Designing a minibinder against 3-demethylubiquinone-9 3-methyltransferase

How does a small helical protein hold on to a surface made largely of phenylalanine and methionine? Such side chains offer no charges to pair with and little hydrogen bonding, so recognition depends heavily on shape. That was the problem posed by this site on 3-demethylubiquinone-9 3-methyltransferase.

Target sequence: MQQVQPYLFFDGRCEEAAEFYRSALGAEITSLLRFKDAPPPKGDTPPSAEGCGAMTAPPDKVMHMSMRIGSTELMASDGQCVGQPNFQGFSLSIQASDAEEAERLFGALADGGQVQMPLGPTFFASRFGMVADRFGVSWMVLTQP

Starting binder: LSERSRQELLNIGISMYYSIHRFAEKLKAAGMSDAEADAIRDRLLAEAKRIYFRLRREPEEAEAQ

Here is the predicted structure of the unmutated complex.
């Protein structure tokens, strides 16, 4: 085993999420492939979404994306392209380099989202907070004491 | 402390802190006043802090023989 990487299903909002994380977190999009970028079937049949079902996968939606946030690579896609993104039972943890960065990242993630635990000092960290962003992805933001 | 031990202690701190806040919010949702629920939260956080620093000290005491 060489590594484990998160894979997030944005269910139609992946490109919006990529731009948001680029702006909020300095994410670098390292690859992006849309359903229309897949090799066409023999005979020039219109593209279909193998991962999303043919009738629900618009050509412009993201079939696969990779992004780098700090030293971590994350993968994402629009997946099944039905309903809405559903992110339950996990959080992505950011170790900020100082309190100023923690405040900036937390504030950016909270824009259009919902604060779960306000960012502030705790007995185990000089800053700790939790926020669900506008896509419902939960983040922990913390700095060491 | 080793990097692994520091990470485990941090995880314990986060877990206690998160669970205690969630518990206090459940008390409020069950009809307890904000003031009473917050007082309970603060007492539990004080205990969590005591536990955290006891756990941190144990590896340090073993090394400092």
């Amino acid at each position: 085993m060489q590594q484990v990487q998160p894979y997030l299903f944005f269910d139609g909002r992946c490109e919006e999420a990529a731009e948001f994380y680029r702006s909020a977190l300095g994410a670098e999009i390292t690859s992006l492939l849309r359903f229309k970028d897949a090799p066409p079937p023999k005979g020039d049949t219109p593209p279909s979404a193998e991962g999303c079902g043919a009738m629900t996968a618009p050509p412009d939606k993201v079939m696969h994306m990779s992004m780098r946030i700090g030293s971590t690579e994350l993968m994402a896609s629009d997946g099944q392209c039905v309903g809405q993104p559903n992110f339950q039972g996990f959080s992505l943890s950011i170790q900020a380099s100082d309190a100023e960065e923690a405040e900036r990242l937390f504030g950016a993630l909270a824009d259009g989202g919902q604060v779960q635990m306000p960012l502030g000092p705790t007995f185990f960290a000089s800053r700790f907070g939790m926020v669900a962003d506008r896509f419902g992805v939960s983040w922990m933001v913390l700095t060491q004491p | 402390l080793s990097e692994r031990s520091r990470q485990e202690l941090l995880n314990i701190g986060i877990s206690m802190y998160y669970s205690i806040h969630r518990f206090a919010e459940k008390l409020k949702a069950a009809g307890m006043s904000d003031a009473e629920a917050d007082a309970i939260r603060d007492r539990l956080l004080a205990e969590a802090k005591r536990i955290y620093f006891r756990l941190r000290r144990e590896p340090e005491e073993a090394e400092a023989q």

All structures and binding changes described here were predicted by a computational model, and none was observed in an experiment.

At the outset, the binder's first helix laid Ile14, Tyr17, Tyr18 and His21 across a target patch comprising strand residues Met117, Phe128, Met130 and Met140 and loop residues Thr122 and Phe124. From the second helix, Ala48, Lys49 and Tyr52 met target Phe123 in the same loop. Each variant was made from the best design so far, called the parent sequence.

1. Bearing arginine in place of Lys26 and glutamate in place of Lys49, the binder was predicted to bind with about unchanged strength. Position 26, on the first helix, made no lasting contact either way. Position 49 rested against target Phe123 despite the charge reversal, suggesting that this contact relied on the side chain's carbon stem. Neither replacement was kept.

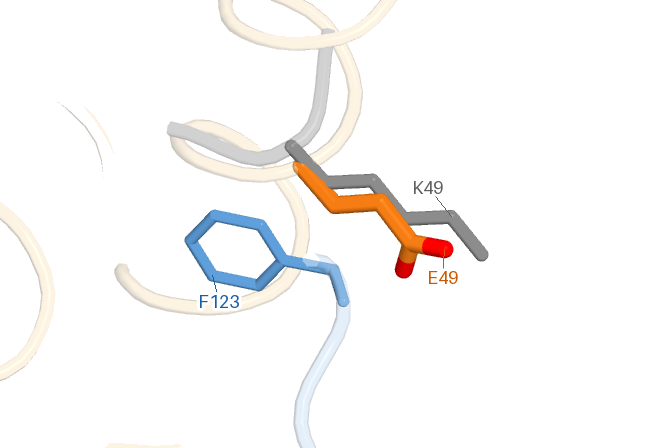
Glutamate in place of binder Lys49 beside target Phe123, with the old side chain gray, the new one orange and the target blue. In every panel, a dashed line is a polar contact in that particular model; the description keeps to bonds found in a majority of the models.

2. The variant with glutamate in place of Gln7 and tryptophan in place of Tyr17 was scarcely different from the parent sequence in predicted binding. Position 7 gave up a glancing contact with target Gln95. Tryptophan kept target Thr122, Phe124 and Phe128 but exchanged Met117 for Phe123, perhaps an even trade. The parent sequence stood.

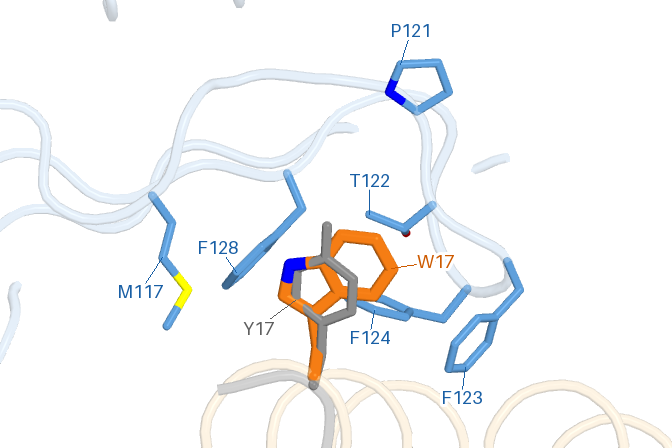
Tryptophan in place of binder Tyr17, among target Met117, Thr122, Phe123, Phe124 and Phe128.

3. So, phenylalanine in place of Tyr17, valine in place of His21 and glycine in place of Tyr52, versus the parent sequence: the variant bound tighter in the model. Phe17 kept tyrosine's partners and added target Phe123, position 21 moved from target Met117 to Gln116 and Met130, and Gly52 surrendered most of tyrosine's loop contact. The binder shifted, bringing its Leu9 onto target Phe123 and its Arg41 into a hydrogen bond with the backbone of target Gln116, while its Tyr18, Ala48 and Lys49 lost packing. Smaller, less polar side chains may have allowed a better seating, though no single replacement could be credited. All three were carried forward.

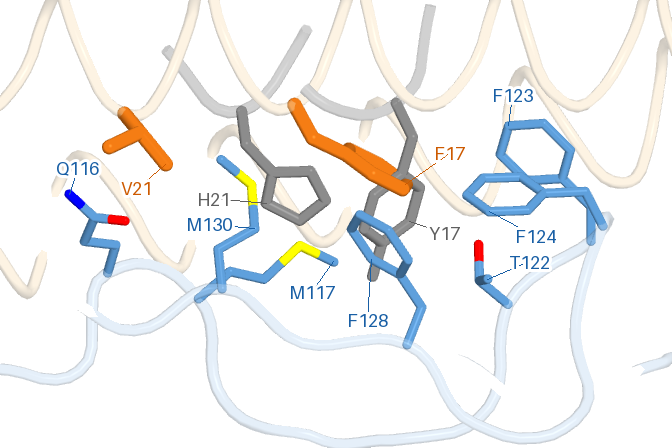
Phenylalanine in place of binder Tyr17 and valine in place of His21, with target Gln116, Met117, Phe123, Phe124, Phe128 and Met130.

4. As a result of methionine in place of Arg41 and lysine in place of Ala48, much predicted affinity was lost. The model could no longer place the binder reliably. From the second helix, Arg41 had donated hydrogen bonds to the backbone of target Val115 and Gln116, which a methionine side chain cannot do. Lysine also added bulk and charge where Ala48 had grazed target Phe123. Either could have been responsible, and both were dropped.

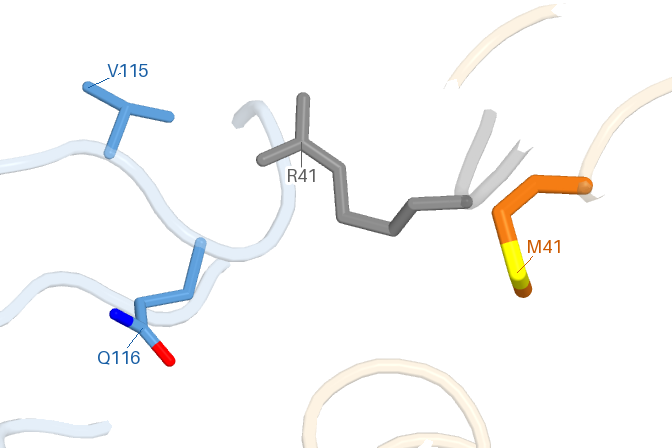
Methionine in place of binder Arg41, near target Val115 and Gln116.

5. If tyrosine stood in place of Val21 and asparagine in place of Arg41, binding was expected to be far poorer. No dependable arrangement of the complex emerged. Tyrosine may have crowded valine's spot against target Gln116 and Met130, and asparagine was probably too short to reach the target backbone as arginine had. The variant was set aside.

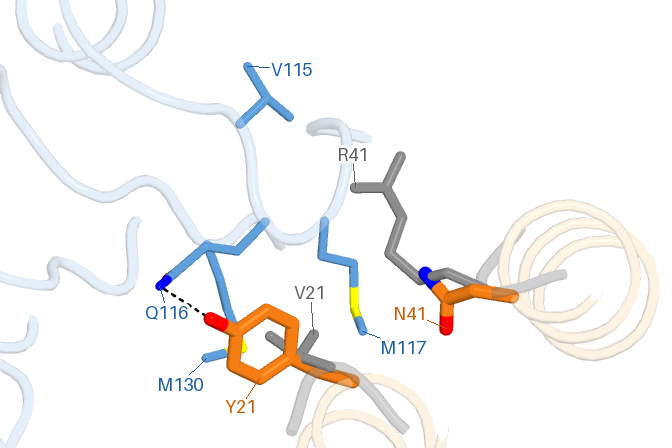
Tyrosine in place of binder Val21 and asparagine in place of Arg41, with target Val115, Gln116, Met117 and Met130.

6. Bearing asparagine in place of Phe53, the binder was predicted to bind far less strongly. This second-helix ring had lain against target Thr122 and Phe123, and with a small amide there, the binder's position became uncertain. This parent sequence apparently depended on the ring to cover the loop, and Phe53 stayed.

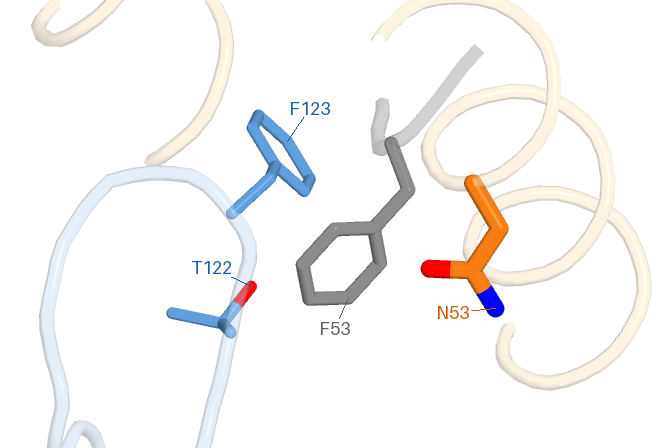
Asparagine in place of binder Phe53, overlaid on the earlier design's pose beside target Thr122 and Phe123.

7. The variant with leucine in place of Val21 was a far weaker predicted binder than the parent sequence. Valine had fitted against target Gln116 and Met130, whereas leucine yielded no trustworthy complex. Since both are hydrophobic, the likely difficulty was leucine's extra length and different branching. Valine was retained.

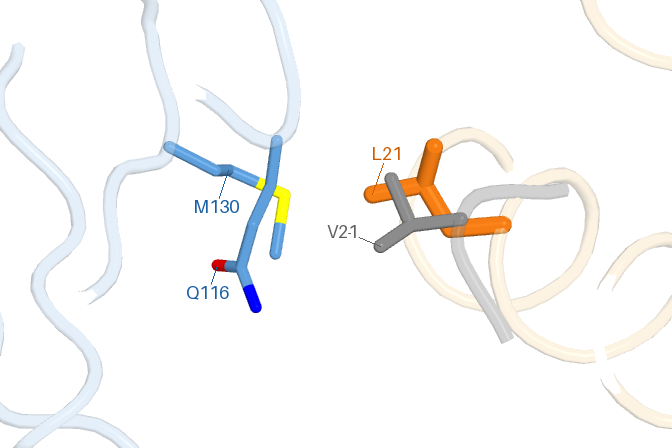
Leucine in place of binder Val21, next to target Gln116 and Met130.

8. Next, lysine in place of Leu10 and methionine in place of Lys49, versus the parent sequence: the variant was computed to bind tighter. Lys10, on the first helix, preserved leucine's contact with target Phe124 and also reached Leu142. Position 49 traded a hydrogen bond to the backbone of target Pro121 for packing against Thr122 and Phe123, a plausible match for flexible, nonpolar methionine. Meanwhile, binder Arg41 let go of target Gln116, and binder Arg56 lost its hydrogen bond to the backbone of target Phe123. Both replacements were kept, their separate contributions unknown.

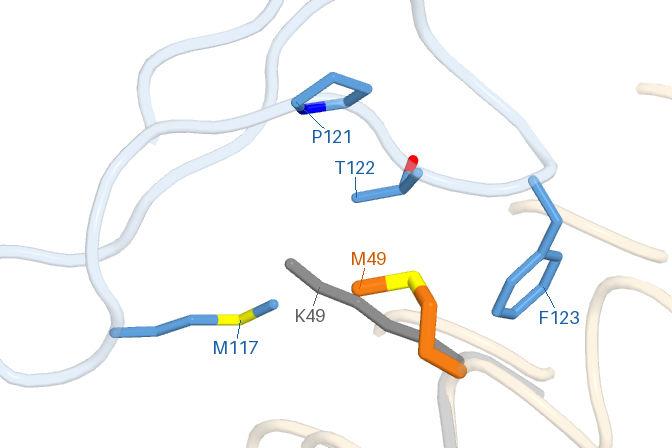
Methionine in place of binder Lys49, with target Met117, Pro121, Thr122 and Phe123.

9. With valine in place of Tyr18 and asparagine in place of Phe53, predicted affinity was neither appreciably gained nor lost. Val18 settled against target Met130, which tyrosine had only brushed, while Asn53 kept just a trace of the ring's loop contact. Binder Arg41 and Arg56 regained their backbone hydrogen bonds, and Lys10 left target Leu142. Asparagine had been very costly earlier, so perhaps Met49 now covered the loop, or Val18 offset the loss. The parent sequence was unchanged.

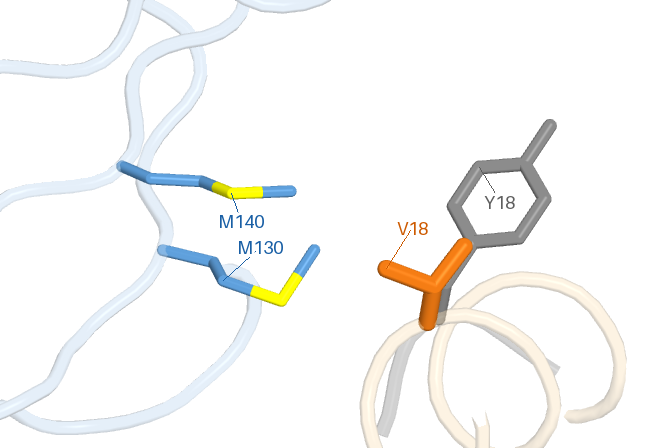
Valine in place of binder Tyr18, near target Met130 and Met140.

10. If asparagine was put in place of Ser19 and glutamate in place of Phe53, binding was expected to be comparable. Neither residue at first-helix position 19 engaged the target consistently. Glu53 lost target Thr122 and only skimmed Phe123. Binder Arg56 also stopped leaning on that ring, while Arg41 recovered its bond to target Gln116. Phe53 again seemed less critical in this background, but neither replacement was adopted.

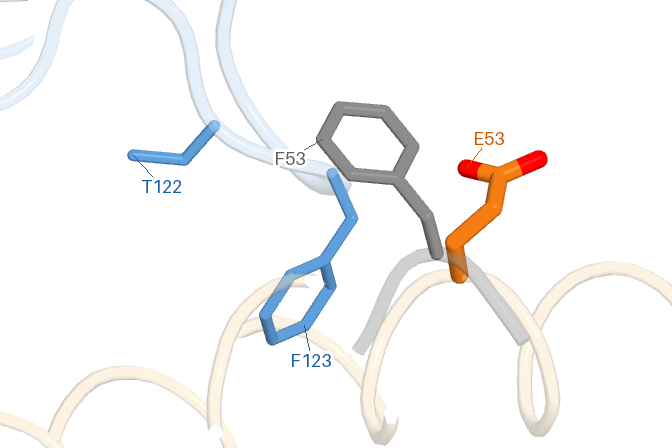
Glutamate in place of binder Phe53, beside target Thr122 and Phe123.

11. Bearing arginine in place of Leu9 and tyrosine in place of Phe17, the binder bound far less strongly in the model. It found no convincing position and was discarded. Leu9 had covered target Phe123, and Phe17 had nestled among target Met117, Thr122, Phe123, Phe124 and Phe128. Burying either a charge or a hydroxyl there could have been costly, although tyrosine had been accommodated before the binder shifted.

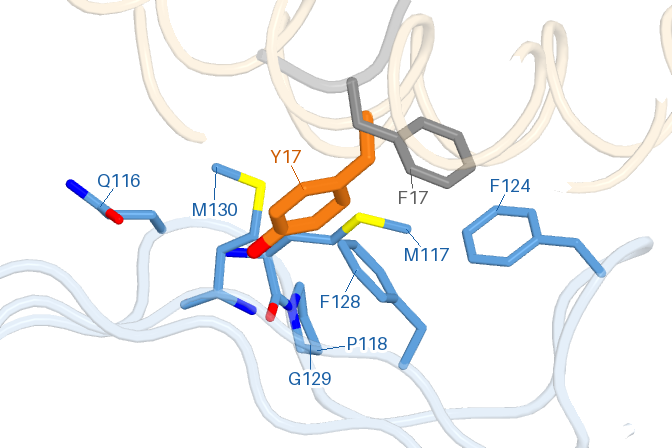
Tyrosine in place of binder Phe17, overlaid on the earlier design's pose among target Met117, Phe124, Phe128 and Met130.

12. The variant with leucine in place of Val21 and valine in place of Phe53 was, by prediction, a much weaker binder than the parent sequence. The old residues had met target Gln116 and Met130, and Thr122 and Phe123, respectively, but the new contacts could not be assigned. Leucine was the likelier cause, given its earlier effect alone. Neither replacement survived.

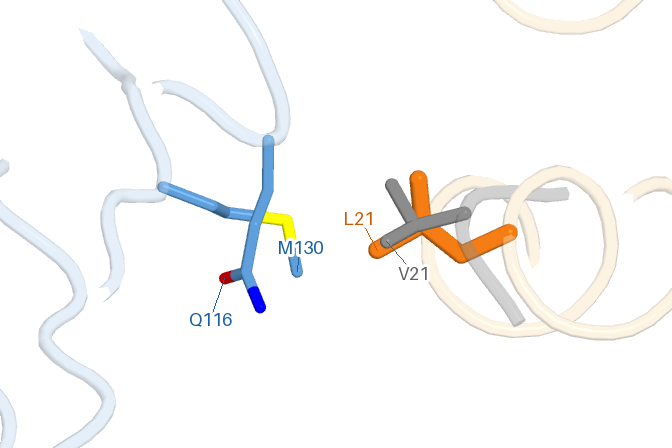
Leucine in place of binder Val21, with target Gln116 and Met130.

13. Now, phenylalanine in place of Arg6 and glycine in place of Leu9, versus the parent sequence: modelled binding was far weaker. On the first helix, Phe6 kept arginine's contact with target Pro145 and added Phe124. However, Gly9 hardly reached target Phe123, and binder Met49 lost that ring too. Glycine may have left a gap and loosened the helix, outweighing any benefit at position 6. The variant was rejected.

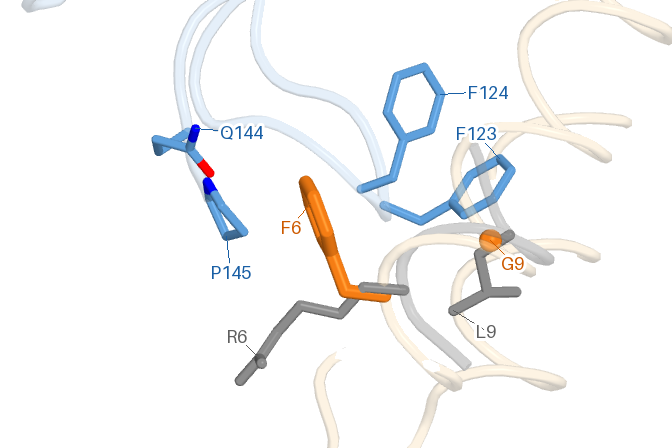
Phenylalanine in place of binder Arg6 and glycine in place of Leu9, with target Phe123, Phe124, Gln144 and Pro145.

14. As a result of methionine in place of Arg6 and valine in place of Tyr18, predicted affinity was gained. Met6 touched target Phe124 as well as Pro145, and Val18 made fuller contact with target Met130 than tyrosine had. Binder Arg41 and Arg56 re-formed their hydrogen bonds to the backbone of target Gln116 and Phe123. Better nonpolar coverage plausibly helped, and the pair entered the parent sequence together.

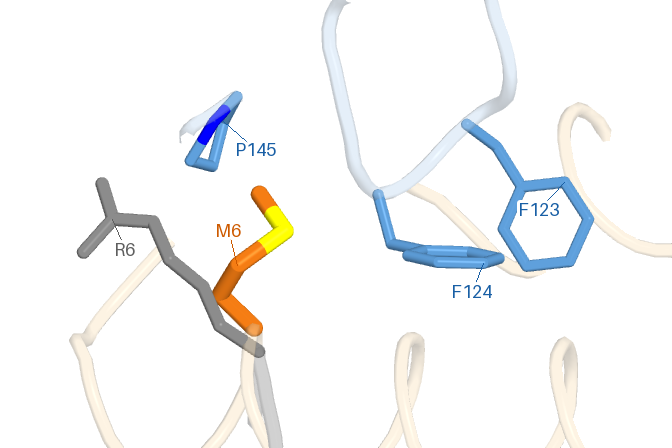
Methionine in place of binder Arg6, near target Phe123, Phe124 and Pro145.

15. If tyrosine stood in place of Phe17, with lysine in place of both Met49 and Phe53, binding was expected to be much poorer. No reliable complex was obtained. Two nonpolar side chains covering target Thr122 and Phe123 had become charged at once, and the ring facing target Met117 and Phe128 had gained a hydroxyl. Any of these might have disrupted the interface, and none was kept.

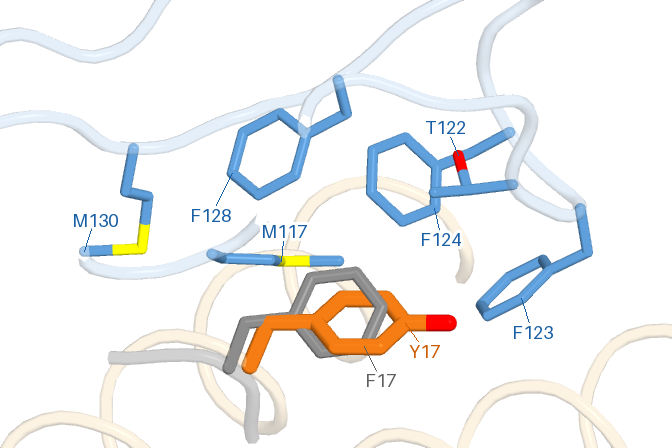
Tyrosine in place of binder Phe17, with target Met117, Thr122, Phe123, Phe124, Phe128 and Met130.

16. Bearing alanine in place of Pro59, the binder was predicted to bind more strongly. Neither residue made sustained contact with the target, so the contacts did not explain the gain. Alanine favors helices far more than proline does and may have steadied the second helix. The replacement was kept.

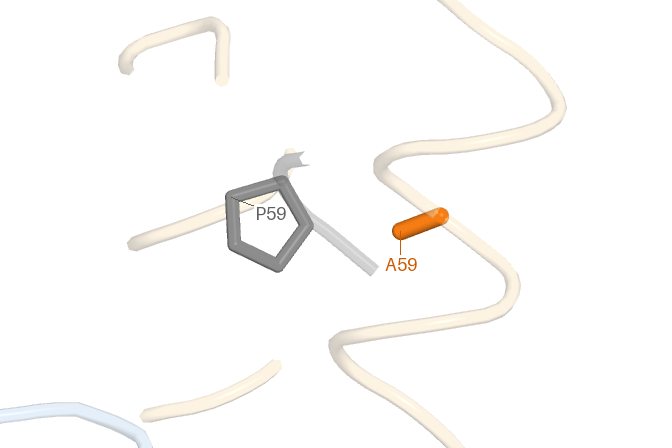
Alanine in place of binder Pro59, with the old binder overlaid on the new pose and no target residue close enough to draw.

That last variant was the best overall, with predicted binding far stronger than that of the starting design. It carried Met6, Lys10, Phe17, Val18, Val21, Met49, Gly52 and Ala59 as its replacements.

Final binder: LSERSMQELKNIGISMFVSIVRFAEKLKAAGMSDAEADAIRDRLLAEAMRIGFRLRREAEEAEAQ

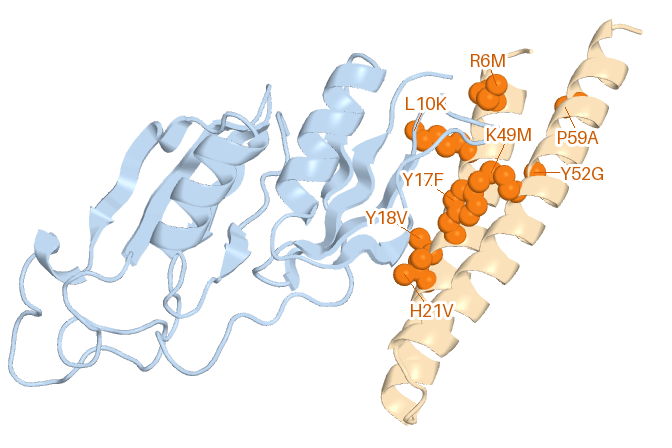
The whole final complex, with the target pale blue, the binder pale orange and side chains that differ from the start as orange spheres.

What, then, did this target want? The predictions favored a closely fitted nonpolar face, centered on binder Phe17 amid the target's phenylalanines and Met117, with binder Ile14 against target Phe124, Phe128 and Met140. They favored compact valines at binder positions 18 and 21 beside target Met130. Around the loop, they favored side chains with ample nonpolar surface: binder Leu9, Met16, Met49 and Phe53 on target Phe123, and binder Met6 and Lys10 on target Phe124. Binder Leu45 covered target Met117, while binder Arg41 and Arg56 supplied long hydrogen-bond donors to the target backbone, although those bonds came and went.

The clearest thing to avoid in the binder was leucine at position 21. A polar residue at 53 was tolerated only in variants carrying Lys10 and Met49. Less certainly, because the replacements came in combinations, the predictions disfavored glycine or arginine at 9, a return to tyrosine at 17, and the loss of arginine at 41. Away from the interface, they preferred alanine to proline at position 59.